# Fitting a minibinder to a bacterial AMP-binding enzyme domain

How can a small helical protein grip a surface that mixes exposed rings, bare glycine backbone and positively charged arginines? Rings generally suit nonpolar neighbors, while backbone and charges need polar partners, and all must be reached at once. Here that surface belongs to a bacterial AMP-binding enzyme C-terminal domain-containing protein, possibly shown as just one domain.

Target sequence: MYTGDIGVVDEDGFLSIVDRKKDVIITGGFNVYPKEVDEVLYEHPKILEACTIGVPDDYRGETVKAYVVLKPGETVTAEEVIAFCREKLSPYKVPRQVAFISEMPKSAVGKILRRELRDMEMKRKSNASQGAEKTAAAAN

Starting binder, 73 residues: MNEEEFRNSLAMIRRTNSQEFLAEQYELVLEMLADVRRRRKRASGRARREADREIRNTLTLKRVTLQRYRELQ

Modelled complex:
Amino acid sequence: MYTGDIGVVDEDGFLSIVDRKKDVIITGGFNVYPKEVDEVLYEHPKILEACTIGVPDDYRGETVKAYVVLKPGETVTAEEVIAFCREKLSPYKVPRQVAFISEMPKSAVGKILRRELRDMEMKRKSNASQGAEKTAAAAN
Amino acid sequence: MNEEEFRNSLAMIRRTNSQEFLAEQYELVLEMLADVRRRRKRASGRARREADREIRNTLTLKRVTLQRYRELQ
């Protein structure tokens, strides 16, 4: 009775498939699992929390981006974080982008919400591409 | 790098028309080669045989990346 038959196998199987799609970044044909990158980032003495996602890239499909919350009072550059990862991860798994944020988006039970980071990234890129000229004269 | 990743990367390299991407990919492949050679030095038995296979595949990526780059010139 331990076969994963929990009375709603299709539901469980459906959720598993959806989670699997979110749990892999495909960059340049390589598979990068965010959890593996995050585990390395959590080894860094200055990092409080980390969450890795894939972000769109014109030629690679996606590229690896790490969102990092630093411990209070700590400072580190994106380049230092990338170098730390390079010593511990295969080269294609190393983040190409690092963003520092003050806090992670979390569910009511404290789970980091990768979807919200993805949405933030998509909105950020959309706003940047609009590059809308902000003119005080127009506001007259 | 597993065999599926090798096939997928190889296919992407062969399809691209971007010399800029290929130049970046060539540098990445050089880093991958150095990395797997370091792992091979520390490995024995099955792990060493797996590293040897990965080296051969990585060398194939290196050759094809350069070949594609030259085709686009």

Every structure and effect here is computed from a prediction of the interface, not measured.

The binder's first helix lies along target G28 to N31, and its second meets target Y59, R60, P91 and Y92. Each trial mutates the binder and is compared with the baseline, the best design so far.

## Trial 1: M1P, E24D, E31L

Problem: Binder M1, at the chain's start, touches target F30. In helix 2, E24 forms a salt bridge with target R60, and E31 rests against target P91. What do proline, aspartate and leucine do here?

Solution: The predicted effect is positive, and all three mutations enter the baseline. P1 touches target F30 and Y92, D24 pairs with target R60 and R96, and L31 stays against P91. Leucine plausibly suits that nonpolar ring better than glutamate, but no mutation can take sole credit.

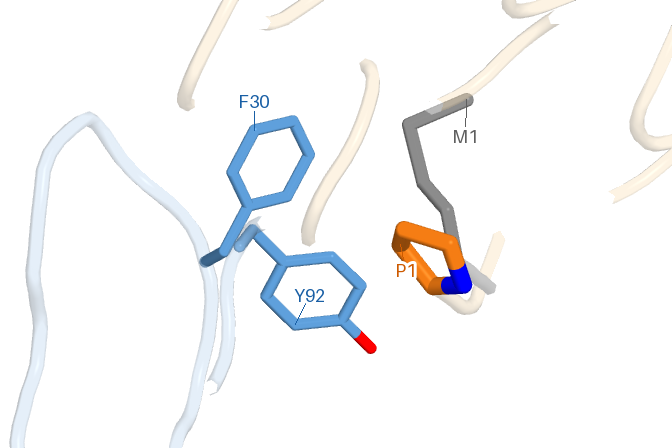
M1P beside target F30 and Y92, with the old side chain gray, the new one orange and target residues blue. Here and below, any dashes link polar atoms that lie close in one sampled model; some don't hold up in repeat predictions, and the text doesn't count them.

## Trial 2: L28G, D35L, R39E

Problem: Along helix 2, L28 lies against target P91 and Y92, D35 touches P91, and R39 grazes target S90. How do glycine, leucine and glutamate fare?

Solution: The predicted effect is strongly negative, and the binder cannot be placed reliably. Glycine removes a nonpolar side chain and tends to weaken helices, making L28G a reasonable suspect.

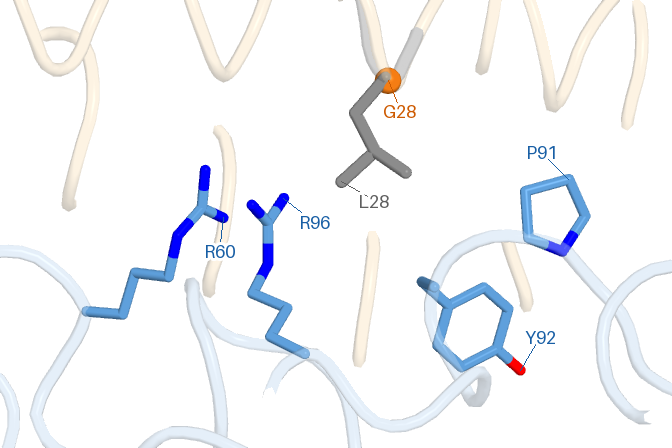
L28G, overlaid on the earlier pose, near target P91 and Y92.

## Trial 3: E5T, S9Q, M12L

Problem: In helix 1, E5 and S9 touch target F30 and hydrogen-bond to the backbone of target N31 and G28, respectively. M12 touches G28. What follows from threonine, glutamine and leucine?

Solution: A large negative effect is predicted, with no dependable pose. Backbone hydrogen bonds need precise reach, so threonine may be too short and glutamine too long.

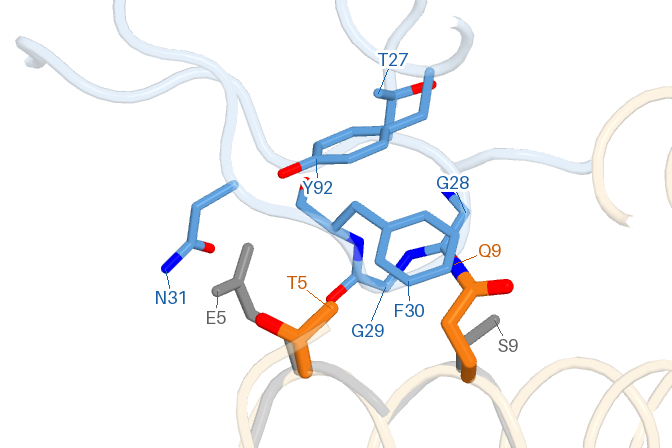
S9Q and E5T, overlaid on the earlier pose, near target G28, F30 and N31.

## Trial 4: M12F, R53Q

Problem: Binder M12 touches target G28, while R53 in helix 3 has no lasting partner on the target. What do phenylalanine and glutamine change?

Solution: The predicted effect is about neutral, so the baseline stays. F12 spreads across target G28, G29, Y59 and R60, and Q53 remains clear of the interface. The ring apparently fits, but the wider contact brings no evident gain.

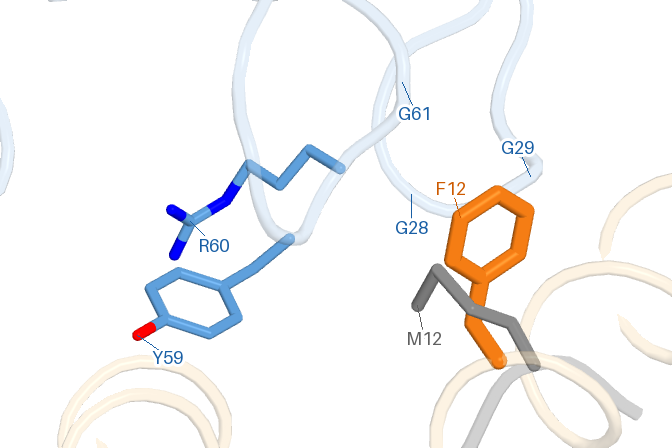
M12F with target G28, G29, Y59 and R60.

## Trial 5: D24I, L31F, D35E

Problem: Binder D24 pairs with target R60 and R96, while L31 and D35 meet target P91. How does helix 2 respond to isoleucine, phenylalanine and glutamate?

Solution: The predicted effect is sharply negative, leaving the pose uncertain. Isoleucine cannot form salt bridges, and the other two side chains may crowd P91.

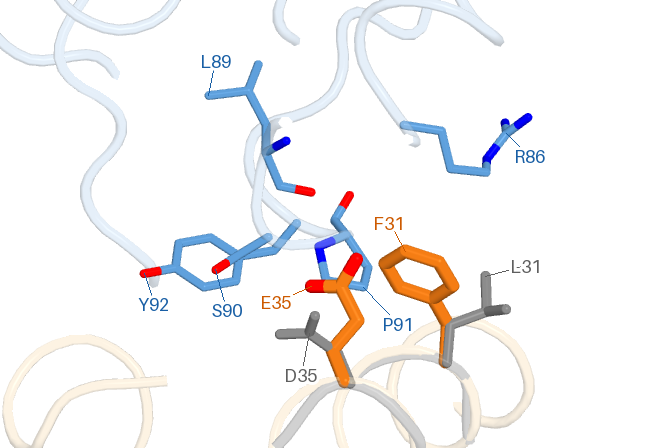
L31F and D35E, overlaid on the earlier pose, near target S90, P91 and Y92.

## Trial 6: E5I, Q25F

Problem: Binder E5 touches target F30 and hydrogen-bonds to the backbone of target N31. Q25 in helix 2 hydrogen-bonds to target R60. What if both become nonpolar?

Solution: The pair has a large negative predicted effect and yields no trustworthy pose. Neither new side chain can make the old hydrogen bond, and this trial alone cannot say which loss matters.

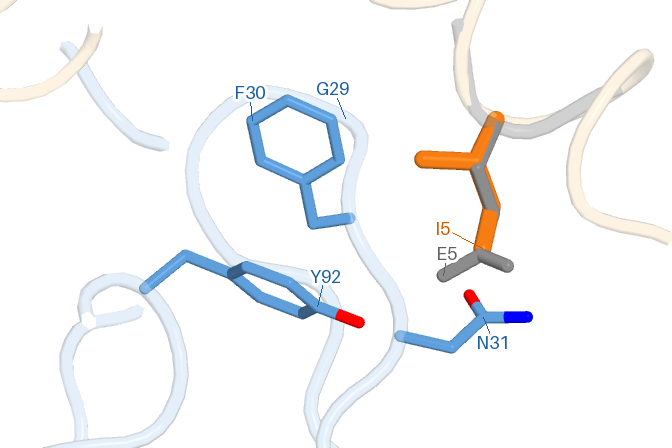
E5I, overlaid on the earlier pose, near target F30 and N31.

## Trial 7: Q25F, E27Q

Problem: Binder Q25 hydrogen-bonds to target R60, and nearby E27 makes no consistent target contact. What happens with phenylalanine and glutamine?

Solution: Here the predicted effect is positive, and both mutations join the baseline. F25 meets target F30, while Q27 stays off the target. Ring-to-ring packing may outweigh the lost hydrogen bond, although E27Q could contribute too. This points to E5I as the likelier problem in trial 6.

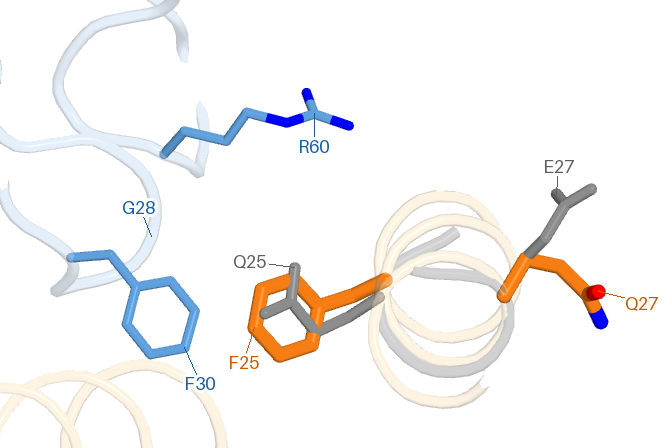
Q25F and E27Q with target G28, F30 and R60.

## Trial 8: E5Y, F6L, F25Y

Problem: Binder E5, F6 and F25 all touch target F30, and E5 also bonds to the target N31 backbone. What comes of tyrosine, leucine and tyrosine in their places?

Solution: The prediction shows a strongly negative effect and no settled pose. Y5 probably cannot reproduce the backbone bond, while losing the F6 ring or adding a hydroxyl at position 25 could disturb the packing around F30.

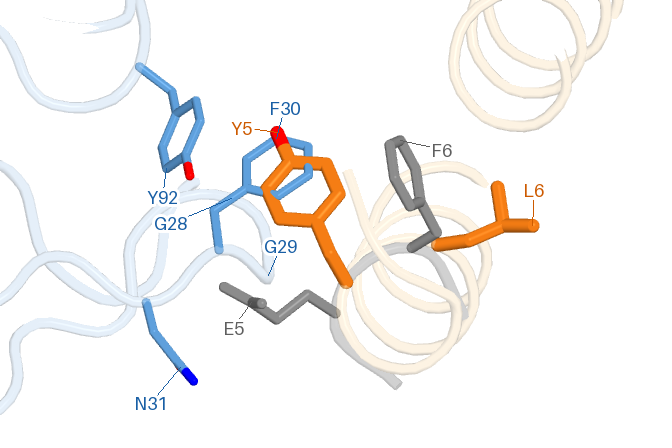
E5Y and F6L, overlaid on the earlier pose, near target F30, N31 and Y92.

## Trial 9: E5Q, S18N, F21W

Problem: Binder E5 bonds to the target N31 backbone, loop residue S18 touches target Y59, and F21 in helix 2 lies against Y59 and R60. How do the related residues glutamine, asparagine and tryptophan compare?

Solution: Despite the resemblance, the predicted effect is heavily negative and the placement unreliable. Glutamine keeps glutamate's length but is a weaker hydrogen-bond acceptor. The larger N18 and W21 may also crowd target Y59.

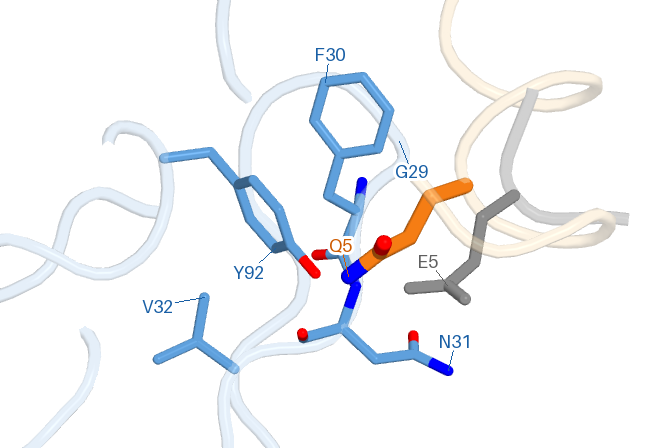
E5Q, overlaid on the earlier pose, near target F30 and N31.

## Trial 10: P1L, D35L

Problem: Binder P1 touches target F30 and Y92, and D35 touches target P91. What does leucine do at both positions?

Solution: The predicted effect is negative and large, with no reliable pose. Leucine might seem suited to these rings, so the contacts offer little explanation. D35L also appears in trial 2, but never alone.

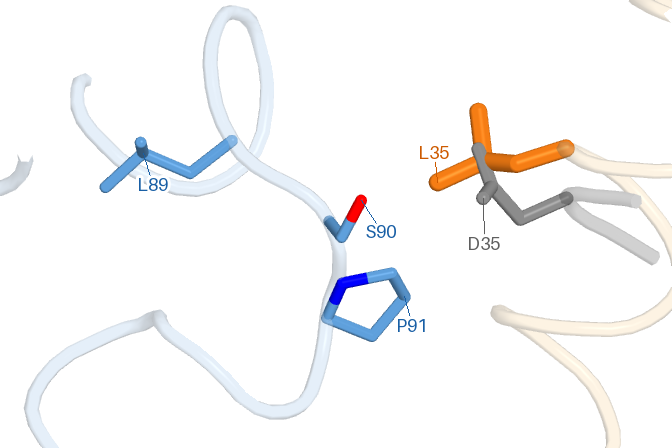
D35L near target L89, S90 and P91.

## Trial 11: P1D, E5P, F21Y

Problem: Binder P1 meets target F30 and Y92, E5 bonds to the target N31 backbone, and F21 meets target Y59 and R60. What about aspartate, proline and tyrosine?

Solution: A strongly negative effect is predicted, and the pose is unresolved. Proline forfeits the side-chain hydrogen bond and may distort helix 1, while D1 would bring charge beside aromatic rings. The role of F21Y is unclear.

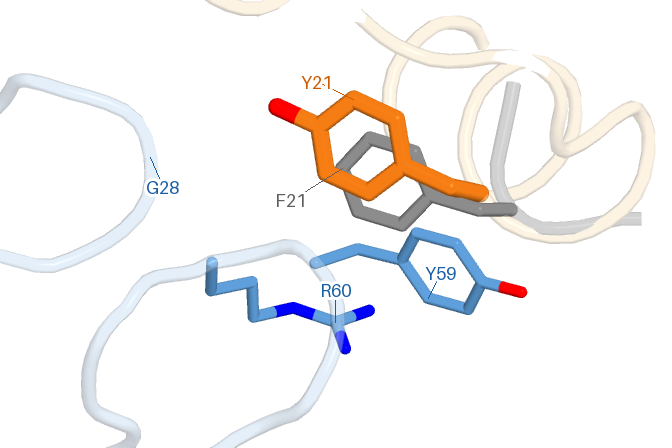
F21Y, overlaid on the earlier pose, near target Y59 and R60.

## Trial 12: S18L, F21I, D24Q

Problem: Binder S18 and F21 touch target Y59, F21 also meets target R60, and D24 pairs with R60 and R96. How do leucine, isoleucine and glutamine perform?

Solution: Together they have a severely negative predicted effect, without a credible pose. Probable costs are the loss of a flat ring against Y59 and R60 and of the charge facing the arginines.

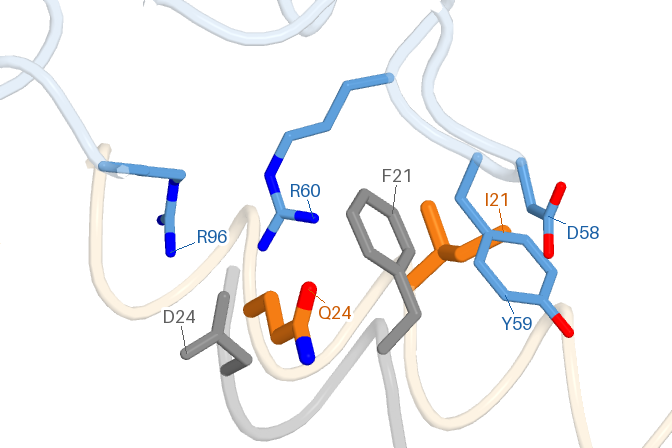
D24Q and F21I, overlaid on the earlier pose, near target Y59, R60 and R96.

## Trial 13: E5N, L28V

Problem: Binder E5 bonds to the target N31 backbone, and L28 rests against target P91 and Y92. What results from the shorter asparagine and valine?

Solution: The predicted effect is strongly negative, and no position for the binder is dependable. Both side chains may fall short of their partners, and valine also suits a helix less well than leucine.

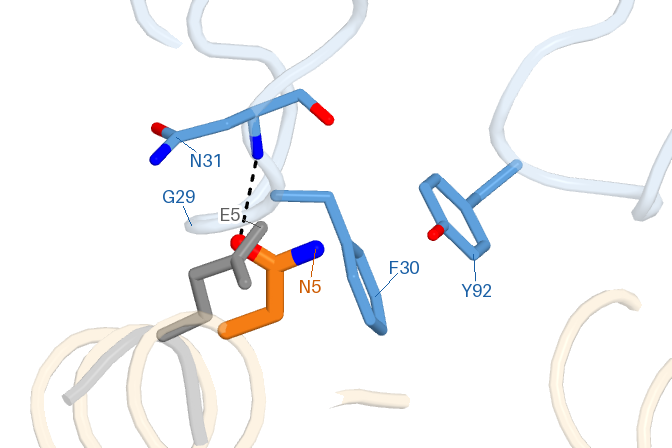
E5N near target F30, N31 and Y92.

## Trial 14: S18N, F21L, D24E

Problem: Binder S18 touches target Y59, F21 meets Y59 and R60, and D24 pairs with target R60 and R96. What do asparagine, leucine and glutamate bring?

Solution: They bring a large negative predicted effect and an uncertain pose. Position 24 keeps its charge, so the cause more likely lies in shape, such as the missing F21 ring or the added length at 18 or 24.

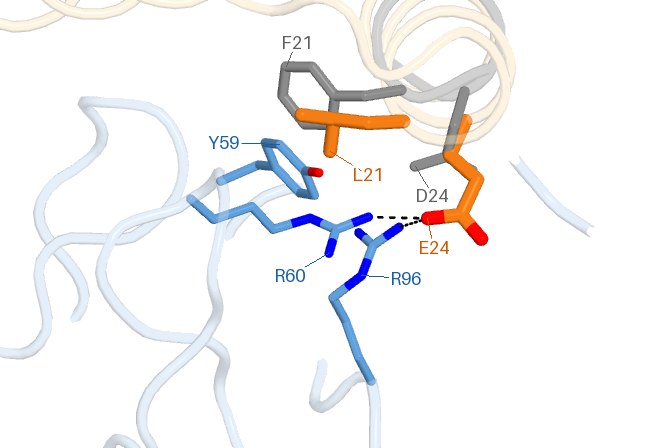
D24E and F21L with target Y59, R60 and R96.

## Trial 15: P1W, F6I

Problem: Binder P1 touches target F30 and Y92, and F6 touches F30. What happens with tryptophan and isoleucine?

Solution: The predicted effect is strongly negative, although the binder still has a pose. W1 keeps target F30 but misses Y92, and I6 has no sustained target contact. Thinner packing around these rings is the likely cost.

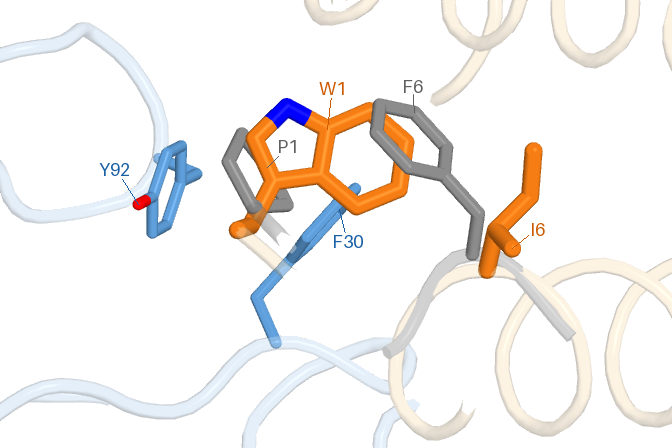
P1W and F6I with target F30 and Y92.

## Trial 16: P1M, D24E, Q27E

Problem: Binder P1 meets target F30 and Y92, D24 pairs with target R60 and R96, and Q27 is off the interface. What if all three revert to their starting residues?

Solution: Reversion has a large negative predicted effect. E24 still pairs with both arginines, but M1 misses target Y92 and the unchanged binder F6 loses target F30. Proline may help seat the start of helix 1, though the other reversions could also matter.

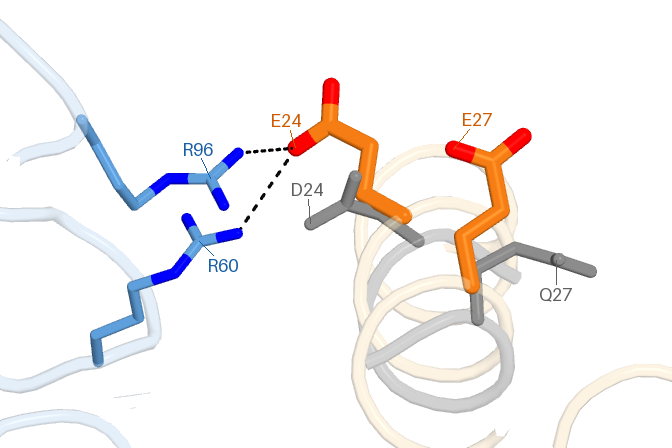
D24E and Q27E with target R60 and R96.

## Trial 17: S9Q, F21V, D24Q

Problem: Binder S9 bonds to the target G28 backbone, F21 meets target Y59 and R60, and D24 pairs with R60 and R96. How do glutamine, valine and glutamine fare?

Solution: Once more the predicted effect is strongly negative, with no convincing pose. Q9 may be too long for its bond, V21 offers less surface, and Q24 lacks the charge for a salt bridge.

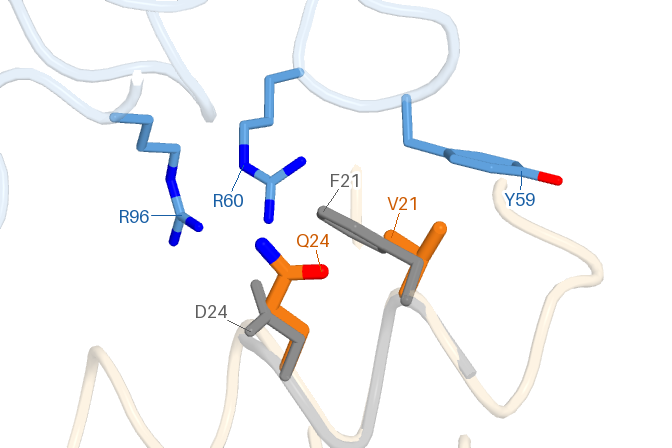
D24Q and F21V, overlaid on the earlier pose, near target Y59, R60 and R96.

## The resulting design

The best design comes from trial 7 and carries M1P, E24D, Q25F, E27Q and E31L. Its modelled interface is confident, and the overall predicted effect relative to the start is strongly positive.

Final binder: PNEEEFRNSLAMIRRTNSQEFLADFYQLVLLMLADVRRRRKRASGRARREADREIRNTLTLKRVTLQRYRELQ

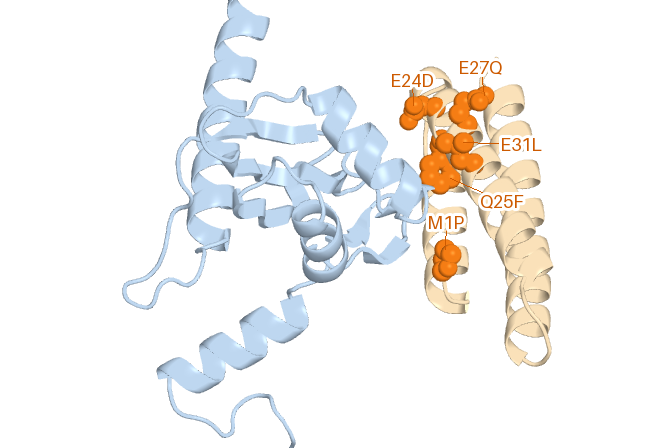
The whole final complex, with the target pale blue, the binder pale orange and side chains that differ from the start as orange spheres.

## What this target wants

The predictions favor close packing around target F30, supplied by binder P1, F6, F25, M32 and, from helix 3, L61. Target P91 and Y92 suit aliphatic side chains, with L28 and M32 meeting both and L31 beside P91. Compact P1 also reaches Y92, which methionine and tryptophan miss.

Among polar contacts, the predictions favor binder E5 for the target N31 backbone, small S9 for the G28 backbone, and acidic D24 for R60 and R96. Phenylalanine at binder position 21 covers target Y59 and R60, with T16 and S18 also beside Y59. Position 12 appears to accept methionine or phenylalanine.

The predictions argue against replacing binder E5 or F21, enlarging S9 or S18, shrinking L28, removing the F6 ring or neutralizing D24, and give no support for changing D35. Because every mutation is tested alongside others, these preferences are inferences rather than isolated effects.